Q: The target is the plasmid stabilization protein ParE from Belliella: MNYKVVWTEEAEISLSEVIDYLDKKWYQKQVLRFLEKLDKTISIVRETPLIYPEFGPLKVRRALINKQTSLFFKIEKDDIIILSVRDNKRSPRF

The starting binder is a nanobody: EVQLQASGGGFVQPGGSLRLSCAASGSSISNYAMGWFRQAPGKEREFVSAILSGGSTGSYYADSVKGRFTISRDNSKNTVYLQMNSLRAEDTATYYCAPVTGDVLDRPDDYWGQGTQVTVSS

The predicted pose of the binder on its target:
Amino acid sequence: MNYKVVWTEEAEISLSEVIDYLDKKWYQKQVLRFLEKLDKTISIVRETPLIYPEFGPLKVRRALINKQTSLFFKIEKDDIIILSVRDNKRSPRF
Amino acid sequence: EVQLQASGGGFVQPGGSLRLSCAASGSSISNYAMGWFRQAPGKEREFVSAILSGGSTGSYYADSVKGRFTISRDNSKNTVYLQMNSLRAEDTATYYCAPVTGDVLDRPDDYWGQGTQVTVSS
């Protein structure tokens, strides 16, 4: 089943913050590697979102992008709503 | 099997606009993150902008072009676009499109086509 992917404003802002941090601390190669992994992670989430267990009372799910960063999303009807992109040492607050 | 052709470059005065197109043939690019890159004479190729697969709002811009350039895609036309506004002399370069991979900057022969020249001069 192919869900439609929808980005929230918070997810767009949090992605920008991660990329800005990588761009300032690391070479462009690290930004490109992160974007590639993010895209592949979203593709897996879109195809098989139910393999990711729900966290907390708001039915949020977490997919690892890499050792440092996670994608947080939820399923609403036929949509996958991307909620945030976060450092693994920081949990999102909702 | 994917062949990428960048086009739409030209000569423009500072402050002007251009729209670049990256048409893909051979295979669909809808499942790939796609990017724009540029290379000025005597400089290394640099990342300009990327758009994630599926044509969502997931896009990223290098700081030097934020607010002036807009990346978009039309999967029905198998094409990625770069709208460049408020052009500056520093934007003068050959522009290339390629898939976004962790090694795209390391493997120039594997990803890069001919590019399209953008020249911004007063």

How does it sit?

A: Mostly against the target's helices. With each chain numbered sequentially, binder L52 in CDR2 packs on target W7, L38 and D39, while binder A33 and S53 hydrogen-bond to D39. Framework F37 and F47 and CDR3's V100 and L105 gather around target L32. All structures and outcomes here are computed and would need experimental confirmation.

Q: True or false: N31D+V100I changes predicted binding very little.

A: False; predicted binding improves, making this the incumbent. Binder I100 keeps valine's contact with target L32 and also reaches E36, while position 31 in CDR1 still only grazes target D39. The extra packing may help, but neither mutation is isolated.

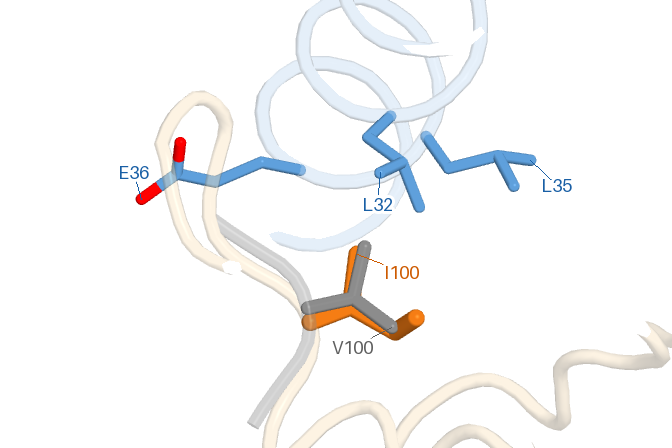
V100I beside target L32, L35 and E36, with the old side chain gray, the new orange and target residues blue. Throughout, dashed lines are the polar contacts of just the one model drawn; the text follows the consensus of the predictions, so the two can differ.

Q: Is binding preserved, improved or reduced following S53R+S56M?

A: Sharply reduced in the prediction, with no reliable pose. Binder S53 hydrogen-bonds to target D39, and S56 skims W7. Arginine might seem suited to an aspartate, but its length may be awkward here.

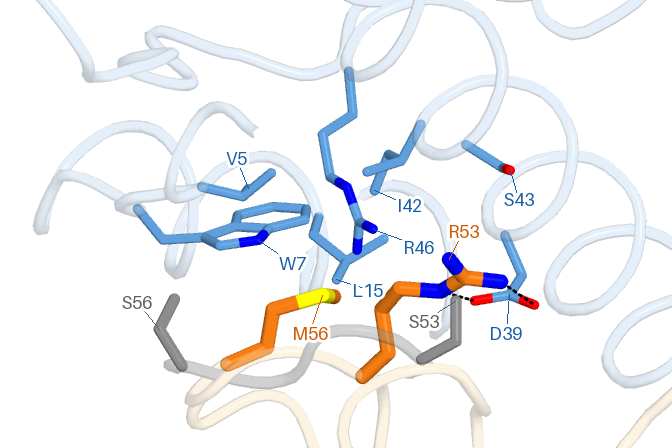
S53R+S56M near target W7, D39 and I42.

Q: Does L52N+L105A give the target a stronger partner than the incumbent?

A: No, a much weaker one is predicted, without a settled pose. Binder L52 packs on target W7, L38 and D39, and L105 on Q28 and L32. Both mutations remove hydrophobic surface, a plausible cost.

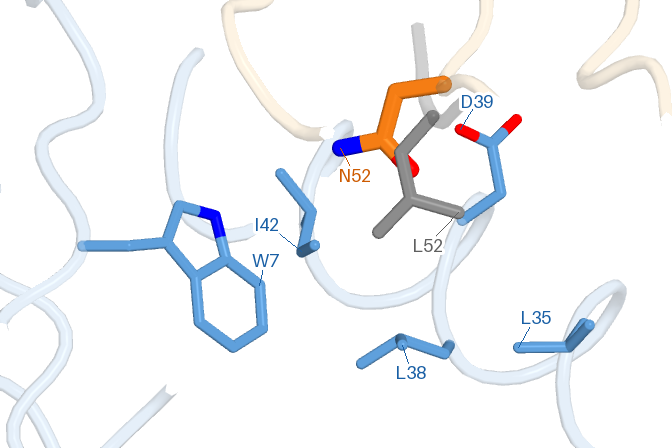
L52N near target W7, L38 and D39.

Q: Is G58D+I100F+L105Y an improvement?

A: No, the modelled binding falls far behind, and placement is uncertain. Aromatic rings replace binder I100 and L105, possibly crowding target L32, while a charge replaces G58 at the edge of target W7.

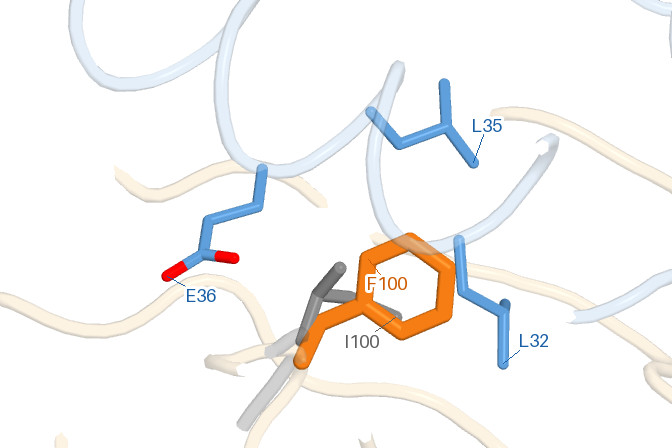
I100F near target L32, L35 and E36.

Q: Does D31T+G102A make the binder less effective?

A: Yes, it is predicted to be less effective. Binder A102 keeps the backbone hydrogen bond to target E36, and T31 still grazes D39. Binder L105 gains packing on target R33, but D106 loses its salt bridge to K29, perhaps through a CDR3 adjustment.

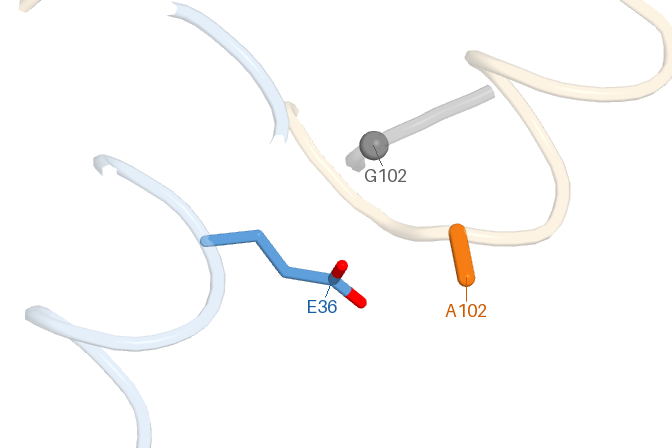
G102A beside target E36, with the old binder laid onto the new pose.

Q: True or false: A33Y+L52D leaves binding nearly unchanged.

A: False; computed binding deteriorates severely, leaving no dependable pose. Binder A33 sits against target D39, where tyrosine may not fit. D52 would put a negative charge near that same acid and sacrifice leucine's hydrophobic packing.

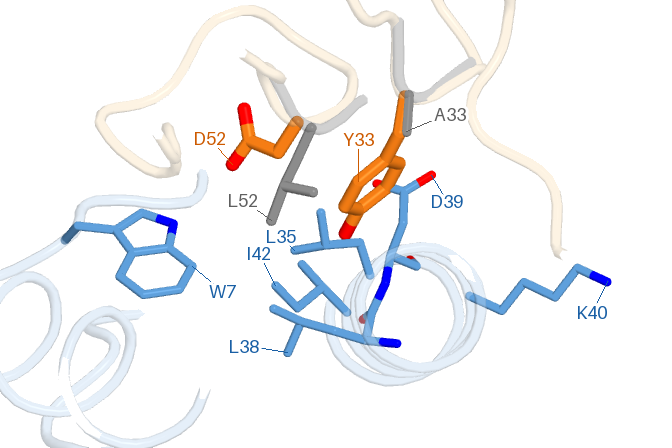
A33Y+L52D near target W7, L38 and D39, with the variant laid onto the earlier pose.

Q: Does S56D+G102L preserve, improve or reduce binding?

A: It greatly reduces predicted binding, and no clear pose emerges. Binder S56 only brushes target W7, while G102 bonds to E36 through its backbone. Leucine may crowd that approach, though the new aspartate could also matter.

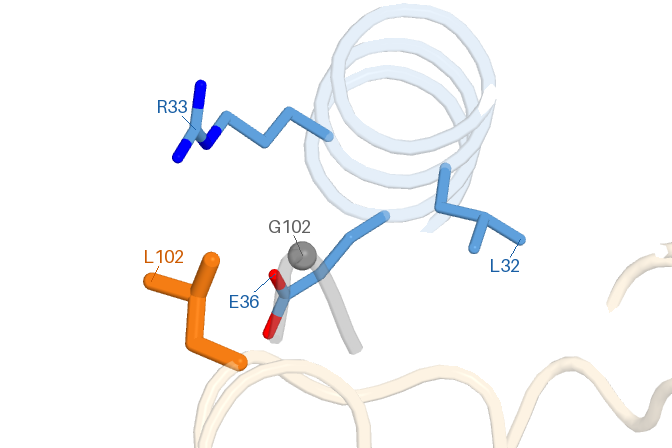
G102L near target L32, R33 and E36, with the variant laid onto the earlier pose.

Q: Would L105F+D106E give the target a stronger partner?

A: No, a weaker one is expected. Binder F105 retains target L32 but loses Q28; E106 retains the salt bridge to K29 but stops packing on it. Those losses may outweigh a new backbone hydrogen bond between binder S56 and target W7.

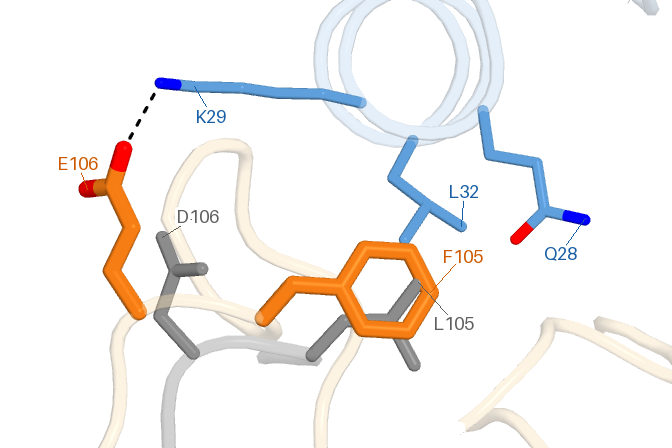
L105F+D106E beside target Q28, K29 and L32.

Q: Does Y32R+L52I+L105P improve on the incumbent?

A: Yes, it is a predicted improvement and becomes the incumbent. The pose shifts: binder I52 packs on target L15 and L35 instead of leucine's former partners, P105 has no lasting contact, and R32, like the tyrosine, only skims D39. Binder D31 gains a salt bridge to target R46, and Y60 a hydrogen bond to D23, while F37 leaves L32. The new seating may explain the gain, with no single mutation creditable.

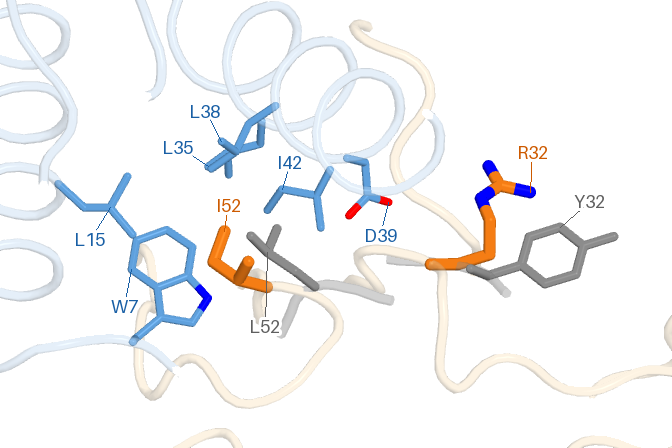
L52I+Y32R near target L15, L35 and D39.

Q: Does R32W+I100P render the binder less effective?

A: Yes, far less in the prediction, with no trustworthy pose. Binder R32 has little contact to lose at target D39, but I100 packs on L32. Proline could disrupt that packing by constraining CDR3's backbone.

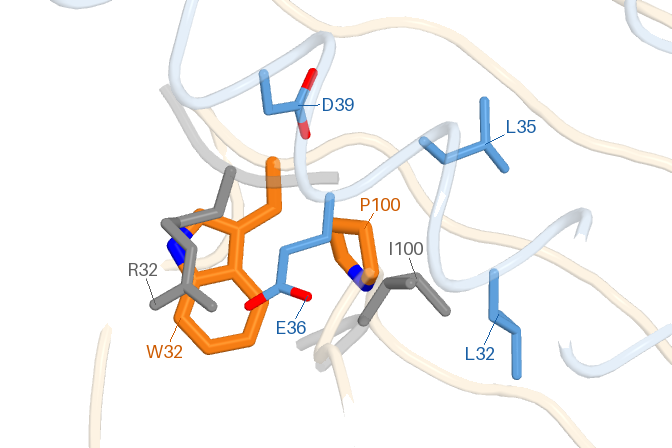
I100P+R32W near target L32 and D39.

Q: True or false: S53H+S56F+S59N changes binding very little.

A: True, as predicted, so the incumbent stays. Binder H53 trades the hydrogen bond to target D39 for packing on V5 and I42. F56 gives up one to E12 and spreads over W7, E12, L15 and I19. Position 59 remains without steady contact. Added packing may merely offset the lost bonds.

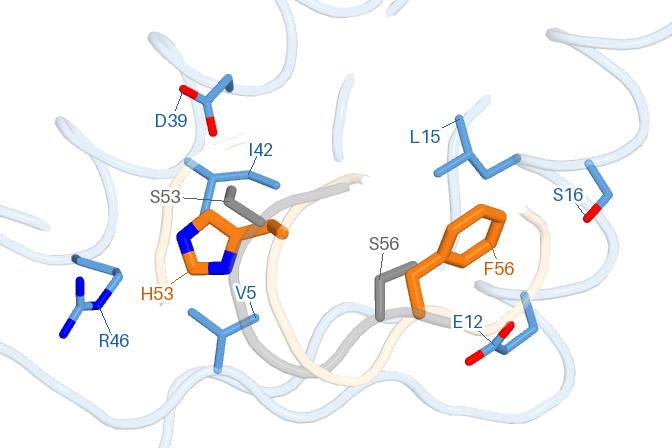
S56F+S53H near target V5, E12, L15 and I42.

Q: Is binding preserved, improved or reduced with A50W+S53K?

A: Heavily reduced, by computation, and the pose is unresolved. Binder A50 lies just beside target L35, perhaps without room for tryptophan. Lysine replaces serine's bond to target D39 with a long cationic chain, echoing the earlier arginine.

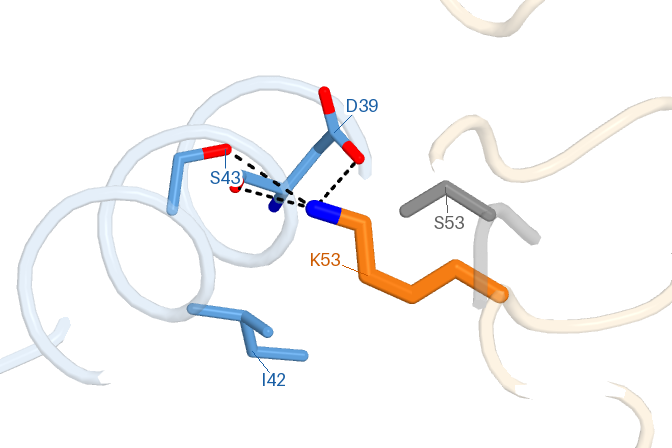
S53K near target D39, I42 and S43.

Q: Does A33H+D103E offer the target a stronger partner?

A: No, a far weaker predicted partner, with no convincing placement. Binder A33 bonds through its backbone to target D39, and D103 forms a salt bridge with K29. Glutamate keeps the charge, so a ring at 33 is again suspect, though unproven.

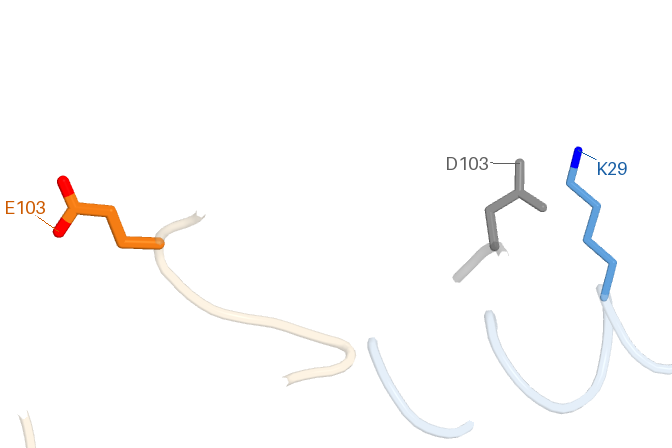
D103E beside target K29, with the variant laid onto the earlier pose.

Q: Is I52N+G102V an improvement?

A: No, it is a large predicted setback, lacking a reliable pose. Asparagine replaces the binder's hydrophobic contact with target L15 and L35. Valine adds bulk where binder G102 skirts target K29, L32, R33 and E36. Either could be costly.

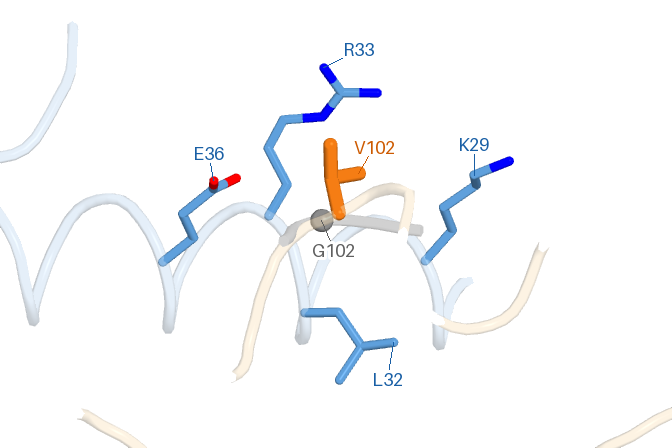
G102V near target K29, L32, R33 and E36.

Q: Does I52V+S53Q make the binder less effective?

A: No, it is predicted to be far more effective and becomes the incumbent. Binder V52 packs on target W7 and L15. Where serine bonded only to target D39, Q53 hydrogen-bonds to D39, S43 and R46, makes a backbone bond with W7, and packs on I42. Binder I100 moves from target L32 to L35, and K66 loses a salt bridge to D23. Glutamine's amide both donates and accepts hydrogen bonds, which plausibly suits this polar patch, though valine may contribute.

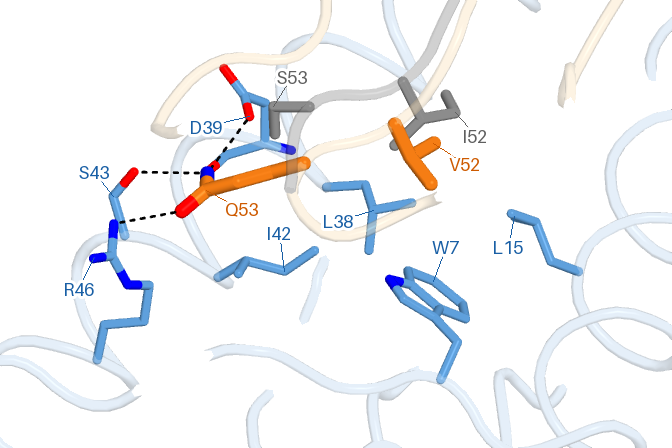
S53Q+I52V among target W7, L15, D39, I42, S43 and R46.

Q: True or false: R32Y+V52I+G102N barely alters binding.

A: False; modelled binding deteriorates. Binder R32 has a salt bridge to target D39 in the incumbent, which tyrosine loses. I52 adds target L38, N102 packs on R33 and E36 with a backbone bond to E36, and D106 regains K29. The lost bridge may outweigh these additions.

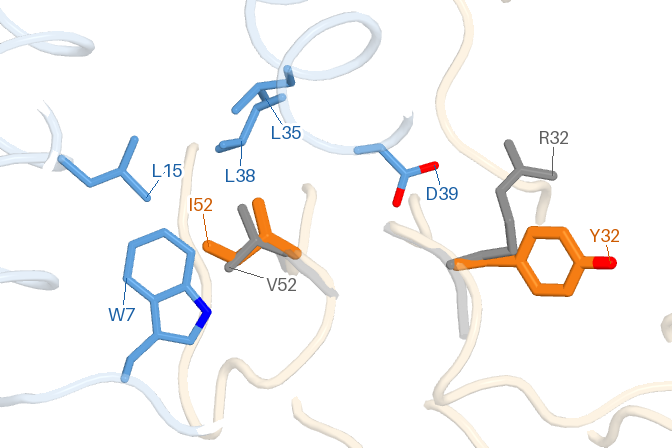
V52I+R32Y near target W7, L15, L38 and D39.

Q: Is binding preserved, improved or reduced following T57N+I100M?

A: Preserved in the prediction, so the incumbent stays. Binder position 57 only grazes target E12 either way. M100 swaps packing on target L35 for light contact with L32, L35 and E36, suggesting some tolerance for a flexible hydrophobic chain.

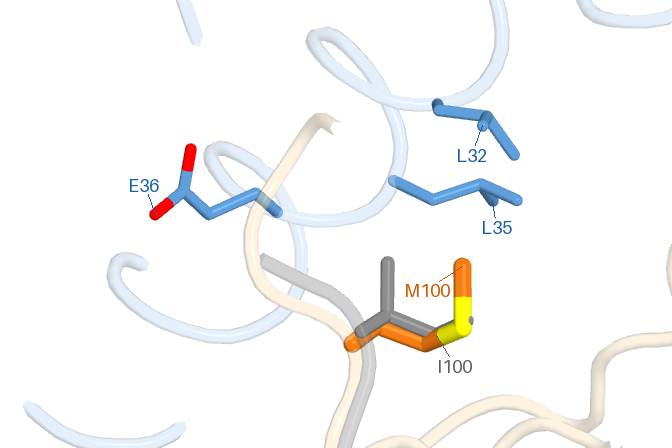
I100M near target L32, L35 and E36.

Q: Which design is best overall?

A: The one from step 15, carrying N31D+Y32R+L52V+S53Q+V100I+L105P. Its interface is confidently modelled, and its predicted binding is far better than the start's.

Its sequence is: EVQLQASGGGFVQPGGSLRLSCAASGSSISDRAMGWFRQAPGKEREFVSAIVQGGSTGSYYADSVKGRFTISRDNSKNTVYLQMNSLRAEDTATYYCAPITGDVPDRPDDYWGQGTQVTVSS

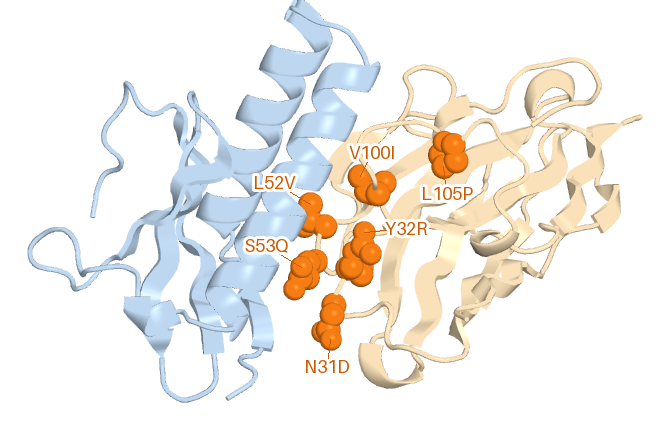
The final complex, with the target pale blue, the binder pale orange and side chains that differ from the start as orange spheres.

Q: What does this target want from a binder?

A: The predictions favor polar partners around target D39, S43 and R46: binder Q53's amide, R32's positive charge for D39, D31's negative charge for R46, and a small A33 lying against D39. They favor aliphatic side chains at binder 52, facing target W7 and L15, and at 100, facing L35. Framework F47 and Y60 supply aromatic packing around target Q28, L32 and L35, while binder D103 pairs with K29.

The predictions disfavor designs with polar residues at binder 52, long cations at 53, rings at 33, 50 or 100, or any tested replacement for G102. Those mutations always come with others, so each warning is an inference.